The binder covered a surface of a GIY-YIG domain-containing protein from Bacillaceae where a helix bearing aromatic side chains met a short strand, the N-terminal loop and the helix following that loop. All structures and binding effects described here came from computation, and only experiments could confirm them.

Target sequence: MGLKTTRKNFTEWELKHLTRPLTFDEVWELGKEKYRWDTQDLIGIYEFHNLKTNRFYVGSSHHIFGRLKSHASSMKTGKHSYPEINEDFRKYGKDSFVFNILTYCSNSQLRKFEKSWLQTLSEKETLYNQTELNNWDTAKGRWIRKRW

Starting binder, an 86-residue miniprotein: MFIFVSVDLDFDDDDDDNEEAKEELESLLKQFIQLALYIEENIDSKPEDELERLARKLNPYADIIEELAKENGIKSTIYAFYFDSN

Structure prediction before any mutation:
């Protein structure tokens, strides 16, 4: 139980993907790589946004790159759970979306980082998932139910 | 645009009950500093809006470091500034 291991410095690969926006095709390929090569995925906070509508999606995952590919896949099939995302993808195409890693963190830090990012982005940006953000105002159960 | 980063954590109190928190704070601090140094190294080579988005990534670290340090009686001072011309 007593894990003394915490995250250390970012690797070159981690820093590269933390500091550069990702395209749809890059997200697709990185997500495939994480599944194919049995490479451990990373825990943290991510976002994507549409350059034409300036609407943002903020999420967290124990598997960031797999989750981003899952979003990209649902956009491609038109079956994303947010109709506005499906509409923006149909209307403007995959190149109108930009994806970003916001934070890599540990499992124990995930909620704290998510709360900080949601607060920051909801104040500055328009969100696709604004209604979910309003429902996650409490410090407990709501974060756990944000497995999407 | 100007980005100033300053971090000060005071571990002078030798408290063995804080060992796990000190390790977590050191880990968070290393990540914070690494990202801040990256931003400083690129301040002249990237557009202001890109630097602003990168600098936003420092704030959650500052929030969590200050909260964790406070919970454990560790003194902390963290500054990450950028000059916004808007």
């Amino acid at each position: 139980m007593g894990l003394k291991t915490t995250r250390k410095n970012f690797t070159e690969w981690e820093l590269k993907h933390l500091t550069r926006p990702l395209t749809f095709d890059e997200v697709w390929e990185l997500g495939k790589e994480k599944y194919r090569w049995d490479t451990q995925d990373l825990i943290g906070i991510y976002e994507f946004h549409n350059l034409k509508t300036n609407r943002f999606y903020v999420g967290s995952s124990h598997h960031i790159f797999g989750r981003l590919k899952s979003h990209a896949s649902s956009m491609k099939t038109g079956k994303h759970s947010y109709p506005e995302i499906n509409e923006d993808f149909r209307k403007y195409g995959k190149d109108s979306f930009v994806f970003n890693i916001l934070t890599y963190c540990s499992n124990s830090q995930l909620r704290k980082f998510e709360k900080s990012w949601l607060q920051t982005l909801s104040e500055k940006e328009t969100l696709y998932n604004q209604t979910e953000l309003n429902n996650w105002d409490t410090a407990k159960g709501r974060w756990i139910r944000k497995r999407w | 645009m100007f980005i100033f980063v300053s971090v000060d954590l005071d571990f002078d109190d030798d408290d063995d009950d804080n060992e796990e928190a000190k390790e977590e704070l050191e880990s968070l601090l290393k990540q914070f500093i690494q990202l801040a140094l990256y931003i400083e190294e690129n301040i002249d080579s990237k557009p202001e809006d890109e630097l602003e988005r990168l600098a936003r990534k420092l704030n959650p670290y500052a929030d969590i470091i200050e909260e964790l340090a406070k919970e454990n009686g560790i003194k902390s001072t963290i500054y990450a500034f950028y000059f916004d011309s808007n």

The binder lay against this surface with two helices. From its first helix, E24 hydrogen-bonded to target Q109, L28 rested against target F113, and Q31 and Q34 met the loop around target F10. From its second, P60, Y61 and I64 gathered around target F113, while R56 and K57 flanked target W117. Each step mutated the best design so far and was compared with it.

In step 1, E24->M was predicted to bind worse. The glutamate's hydrogen bond to target Q109 gave way to nonpolar contact with Q109 and F113. The binder moved, gaining a salt bridge from its E23 to target K8 but losing the hold of its Q34 on target F10. Methionine apparently could not stand in for a polar partner.

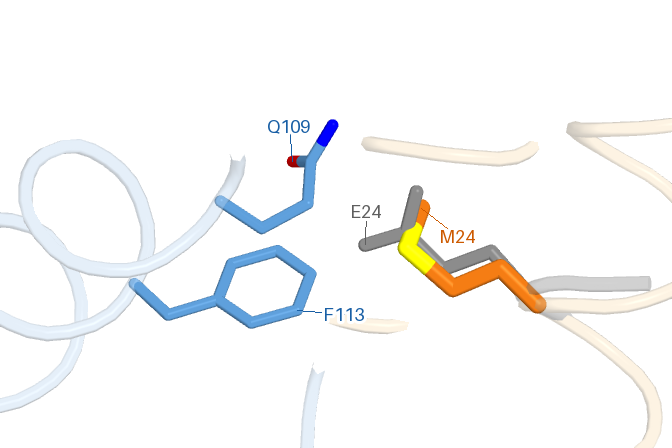
E24->M near target Q109 and F113, with the old side chain gray, the new one orange and target residues blue. These views use one predicted model apiece and draw its polar contacts as dashes; some don't hold up in repeat predictions, and the text doesn't count them.

Step 2 combined E20->Y, S27->D and I64->L, and the design was predicted to bind worse. Binder position 20 made no lasting contact before or after. D27 lay against target R7, whereas serine had grazed K8, and L64 kept isoleucine's contacts with target K112 and F113. These contacts did not explain the decline, and no single mutation could be blamed.

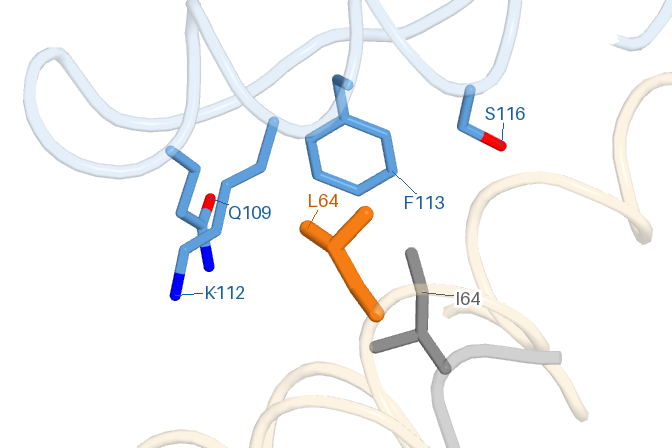
I64->L with target Q109, K112, F113 and S116.

With L28->N in step 3, predicted binding became far worse. Asparagine hydrogen-bonded to target Q109 but gave up leucine's contact with F113, and the binder changed position. A polar amide was probably a poor substitute for a hydrocarbon side chain beside an aromatic ring.

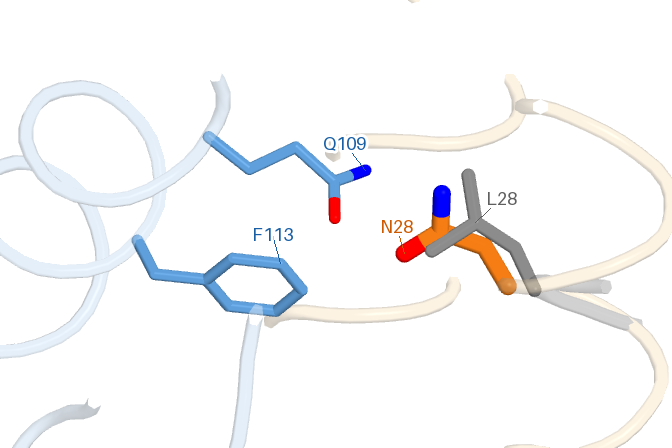
L28->N with target Q109 and F113.

Step 4, E24->I, was predicted to bind worse. Isoleucine only brushed target T6, Q109 and F113, and could not hydrogen-bond as glutamate had. In the altered arrangement, binder K30 reached target F10 as binder Q34 let go of it. Like methionine, this suggested that position 24 needed a polar group.

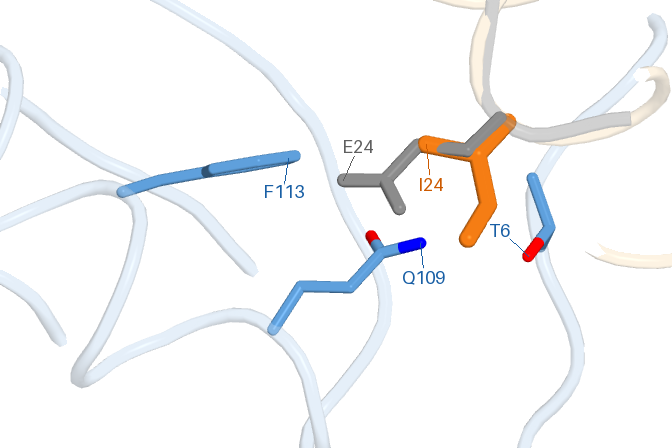
E24->I with target T6, Q109 and F113.

K57->R, in step 5, was predicted to bind about as well. Lysine had hydrogen-bonded to the backbone of target L18 and I101 while lying against L102 and W117. Arginine instead formed salt bridges with target E47 and E125 and touched L121, and the binder resettled. One set of interactions seemed to offset the other, and lysine was retained.

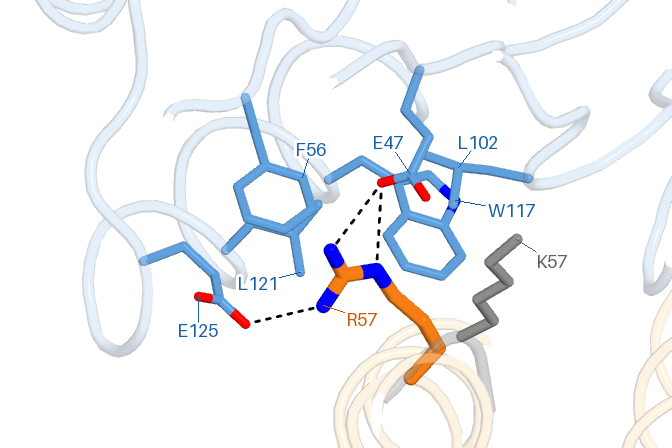
K57->R with target E47, L102, W117, L121 and E125.

Step 6 introduced E23->N, Q31->E and Q34->R, which together were predicted to bind far worse. Previously, binder E23 had touched target K4, and both glutamines had met F10 and hydrogen-bonded to the backbone of its loop. The variant could not be placed reliably on the target, so neither its contacts nor each mutation's share could be read.

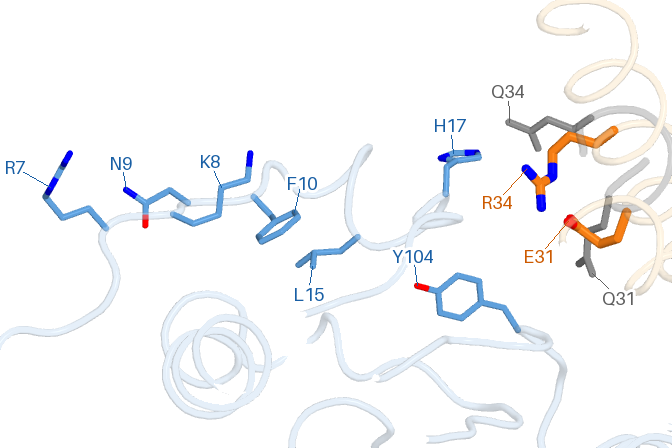
Q34->R and Q31->E with the target loop from R7 to F10.

Y38->A left predicted binding about the same in step 7. Tyrosine had leaned on target T19, whereas alanine scarcely reached L15 and T19. Binder Q34 picked up a contact with target L15, and binder R56 one with K124. The ring therefore seemed dispensable, although the mutation was not kept.

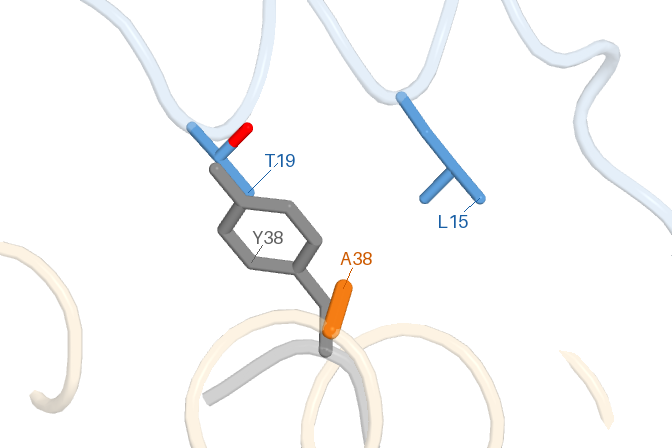
Y38->A with target L15 and T19.

In step 8, L28->F was predicted to bind far worse. Phenylalanine kept the contact with target F113 and added T103, C105 and Q109, but the binder was displaced, and its Q34 and L54 lost target F10 and T19. The ring may have been too bulky, gaining local contacts at the expense of the overall fit.

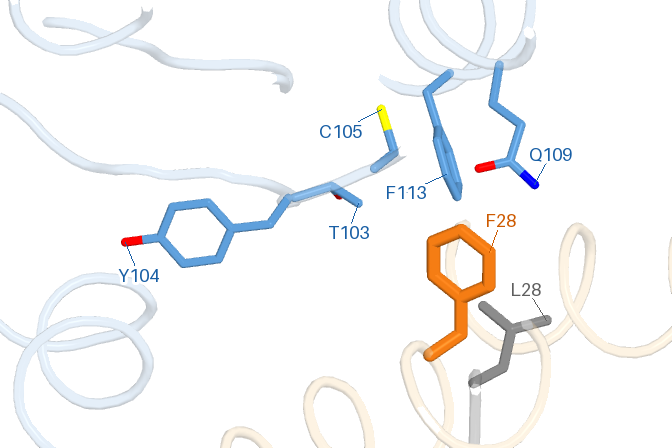
L28->F with target T103, C105, Q109 and F113.

Step 9 tried K57->M, and predicted binding was far worse. No trustworthy model of the complex emerged. Methionine resembles lysine's hydrocarbon stem but lacks the charged tip that had bonded to the backbone of target L18 and I101. Since arginine had been tolerated, a positive, hydrogen-donating group probably mattered here.

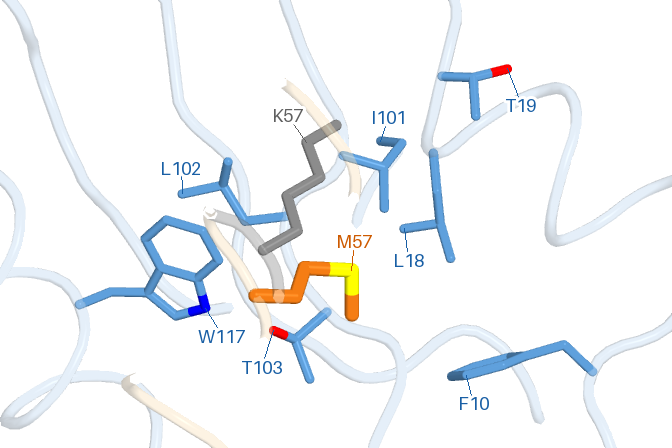
K57->M with target L18, I101, L102 and W117.

I64->V, in step 10, was predicted to bind better. Valine, one carbon smaller, still lay against target K112 and F113, while binder L28 gained contact with target Q109 and binder D63 with S116. The shorter side chain may have let the helices sit more snugly. This variant became the best design so far, and V64 was carried forward.

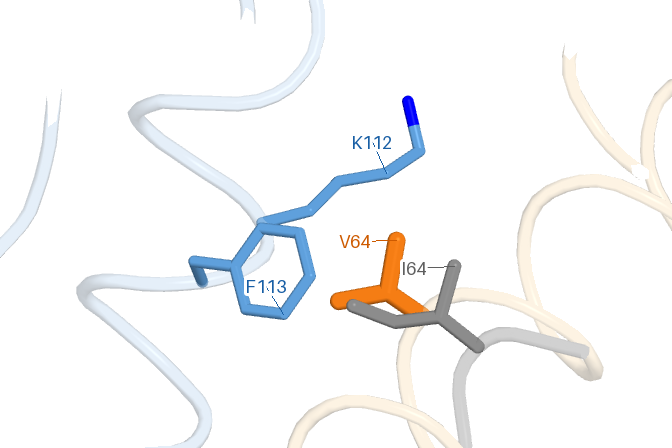
I64->V with target K112 and F113.

Step 11, E23->K, brought no clear change in predicted binding. In the V64 design, the glutamate had no persistent partner on the target. Lysine only skimmed target T6, and binder S27 gained contact with target R7. Charge seemed to matter little at this peripheral position, and E23 stayed.

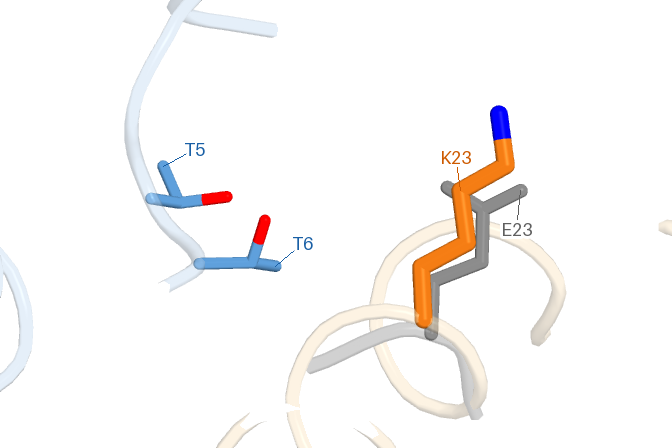
E23->K with target T5 and T6.

The combination of E24->Q, L28->Y and Y38->I in step 12 was predicted to bind far worse. Q24 kept the hydrogen bond to target Q109 and added one to S108. Y28 retained leucine's partners, touched target C105 and hydrogen-bonded to S106, while I38 kept target L15 but lost T19. Despite the new bonds, the binder moved. An oversized ring at position 28 would fit the phenylalanine result, but this step did not isolate it.

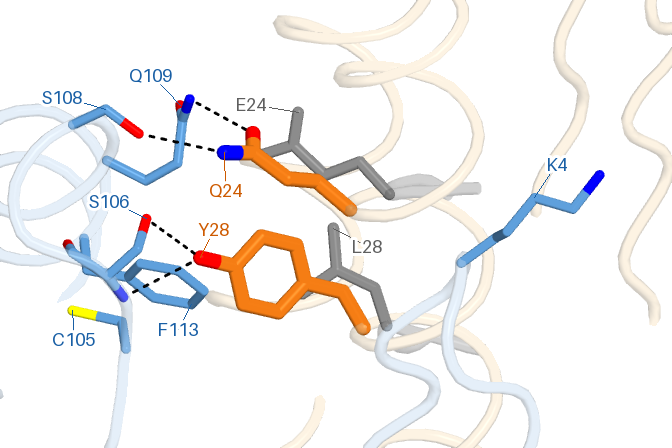
L28->Y and E24->Q with target C105, S106, S108, Q109 and F113.

In step 13, Q31->Y was predicted to bind about equally well. Tyrosine kept glutamine's contacts with target R7 and F10, added L3 and N9, and hydrogen-bonded to the backbone of R7. The loop seemed to have room for a ring, but the extra contacts brought no evident benefit, and the mutation was set aside.

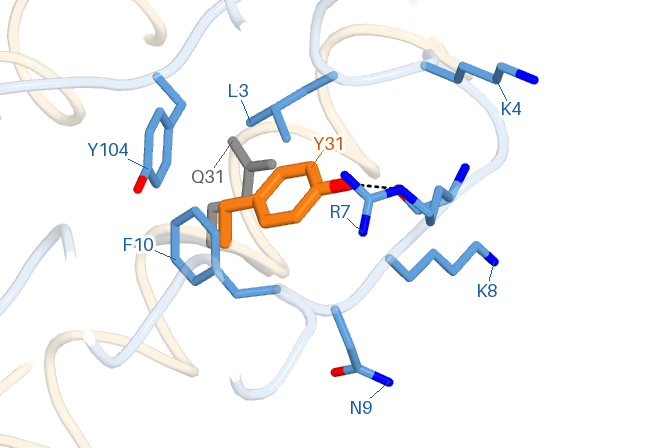
Q31->Y with target L3, R7, N9 and F10.

Step 14 made E24->F, L28->M and E71->V, a set predicted to bind far worse. It removed the groups behind binder E24's hydrogen bond to target Q109 and binder E71's salt bridge with target K112, and replaced the leucine beside F113. Any of these could have contributed, and the variant's placement was too uncertain to reveal new contacts.

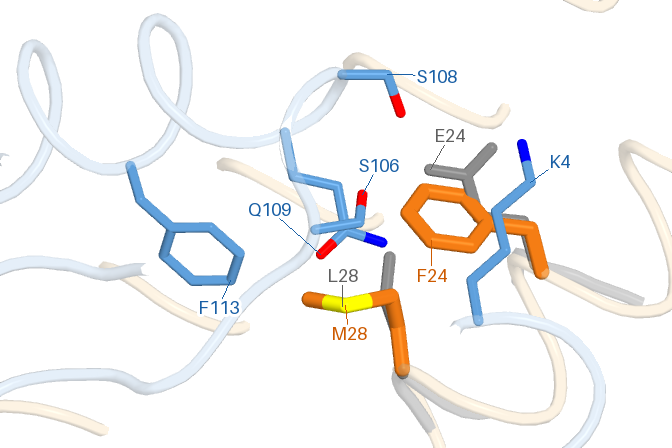
E24->F and L28->M, overlaid on the earlier design's pose, with target S106, S108, Q109 and F113.

Predicted binding was essentially unchanged by D84->P in step 15. Neither aspartate nor proline, in a loop near the binder's C-terminus, made lasting contact with the target. The modelled binder moved, which these contacts did not explain, and the proline was not adopted.

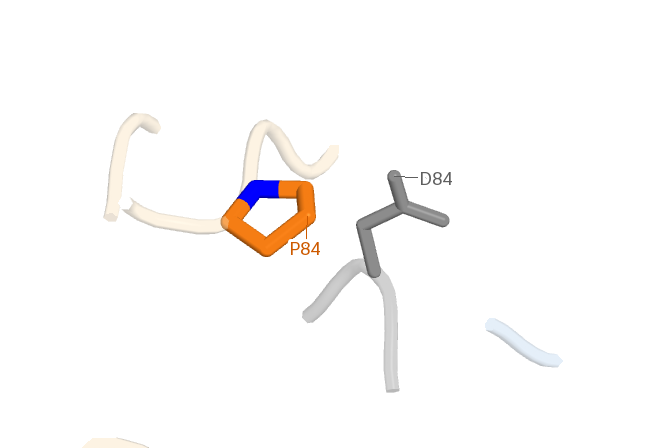
D84->P, with no target residue close enough to be drawn.

Step 16, L35->I, was predicted to bind about the same. Leucine had only grazed target F10, L18 and T19, while isoleucine settled against L18 and T19. As the binder adjusted, its E24 switched hydrogen-bonding partner from target Q109 to S106, and its L28 and Q34 lost contact with Q109 and N9. Gains and losses appeared to cancel, so leucine remained.

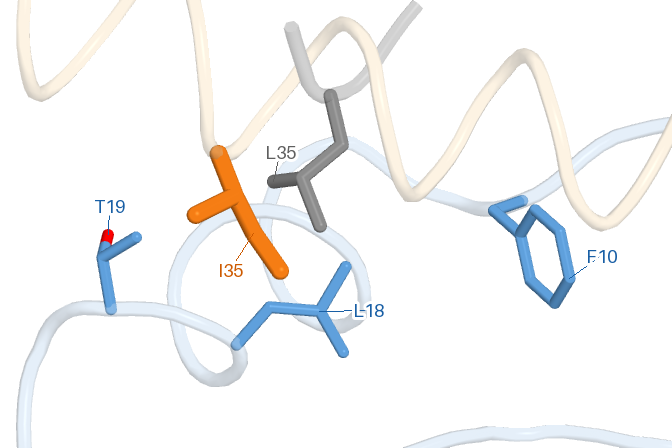
L35->I with target F10, L18 and T19.

Together, E23->D, R56->K and K57->H were predicted to bind worse in step 17. Position 23 stayed clear of the target. K56 still touched target W117 but lacked arginine's salt bridge with E125. H57 also kept W117, and bonded to the backbone of target L102 instead of L18 and I101. Either the lost bridge or the shorter, mostly neutral histidine could have been responsible.

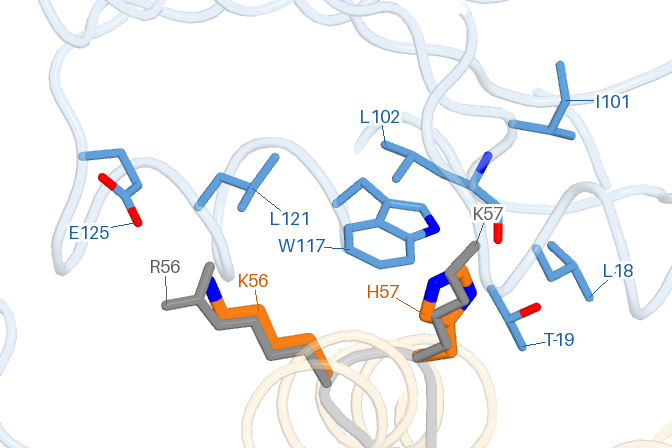
K57->H and R56->K with target L18, I101, L102, W117 and E125.

Step 18 joined Q31->R, F32->M and D84->A, and the design was predicted to bind better. R31 kept the contact with target F10, gave up R7 and formed a salt bridge with target E14 as the binder repositioned. Positions 32 and 84 had no stable target contact before or after. The bridge was a plausible cause, since arginine can lie along a ring and still reach an acid, but indirect effects of the other mutations could not be excluded. All three were kept.

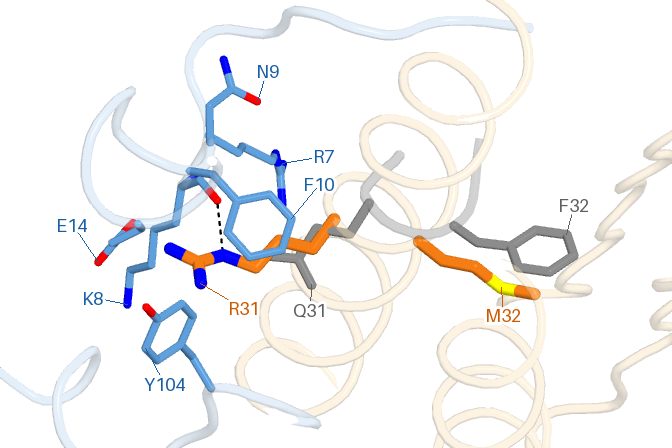
Q31->R and F32->M with target R7, F10 and E14.

That design was the best overall. It carried Q31->R, F32->M, I64->V and D84->A, had a confidently modelled interface, and was predicted to bind better than the starting binder.

Final binder: MFIFVSVDLDFDDDDDDNEEAKEELESLLKRMIQLALYIEENIDSKPEDELERLARKLNPYADVIEELAKENGIKSTIYAFYFASN

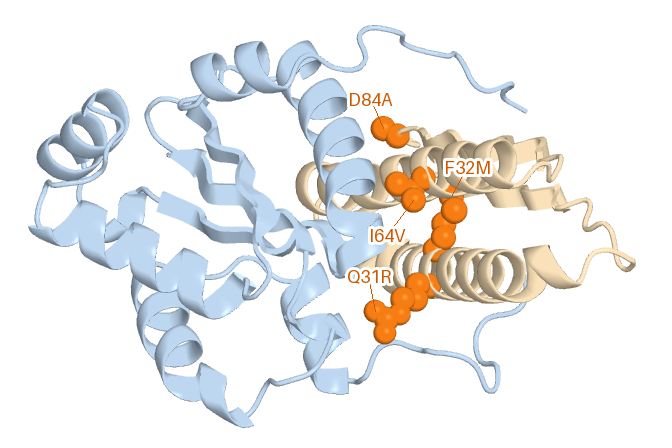
The final complex, with the target pale blue, the binder pale orange and the side chains that differ from the start as orange spheres.

Against this target, the predictions favored a close nonpolar fit around F113 and W117, supplied by binder L28, P60, Y61 and V64. Leucine was preferred at position 28, and valine over isoleucine at 64. Around that center, they favored a hydrogen-bonding side chain at binder position 24, near target Q109, and a long, positive one at 57. The best design also used binder R56 and E71 to pair with target E125 and K112, and Q34 to hold the backbone of target F10, although none was tested alone. Binder R31, reaching target E14, was favored as part of a combination, while positions 23, 35, 38 and 84 tolerated the single changes tried.

The predictions argued against nonpolar replacements at binder positions 24 and 57, and against a small polar residue or an aromatic ring at 28. They also gave little reason to pursue extra contacts that pulled the binder away from those it already had.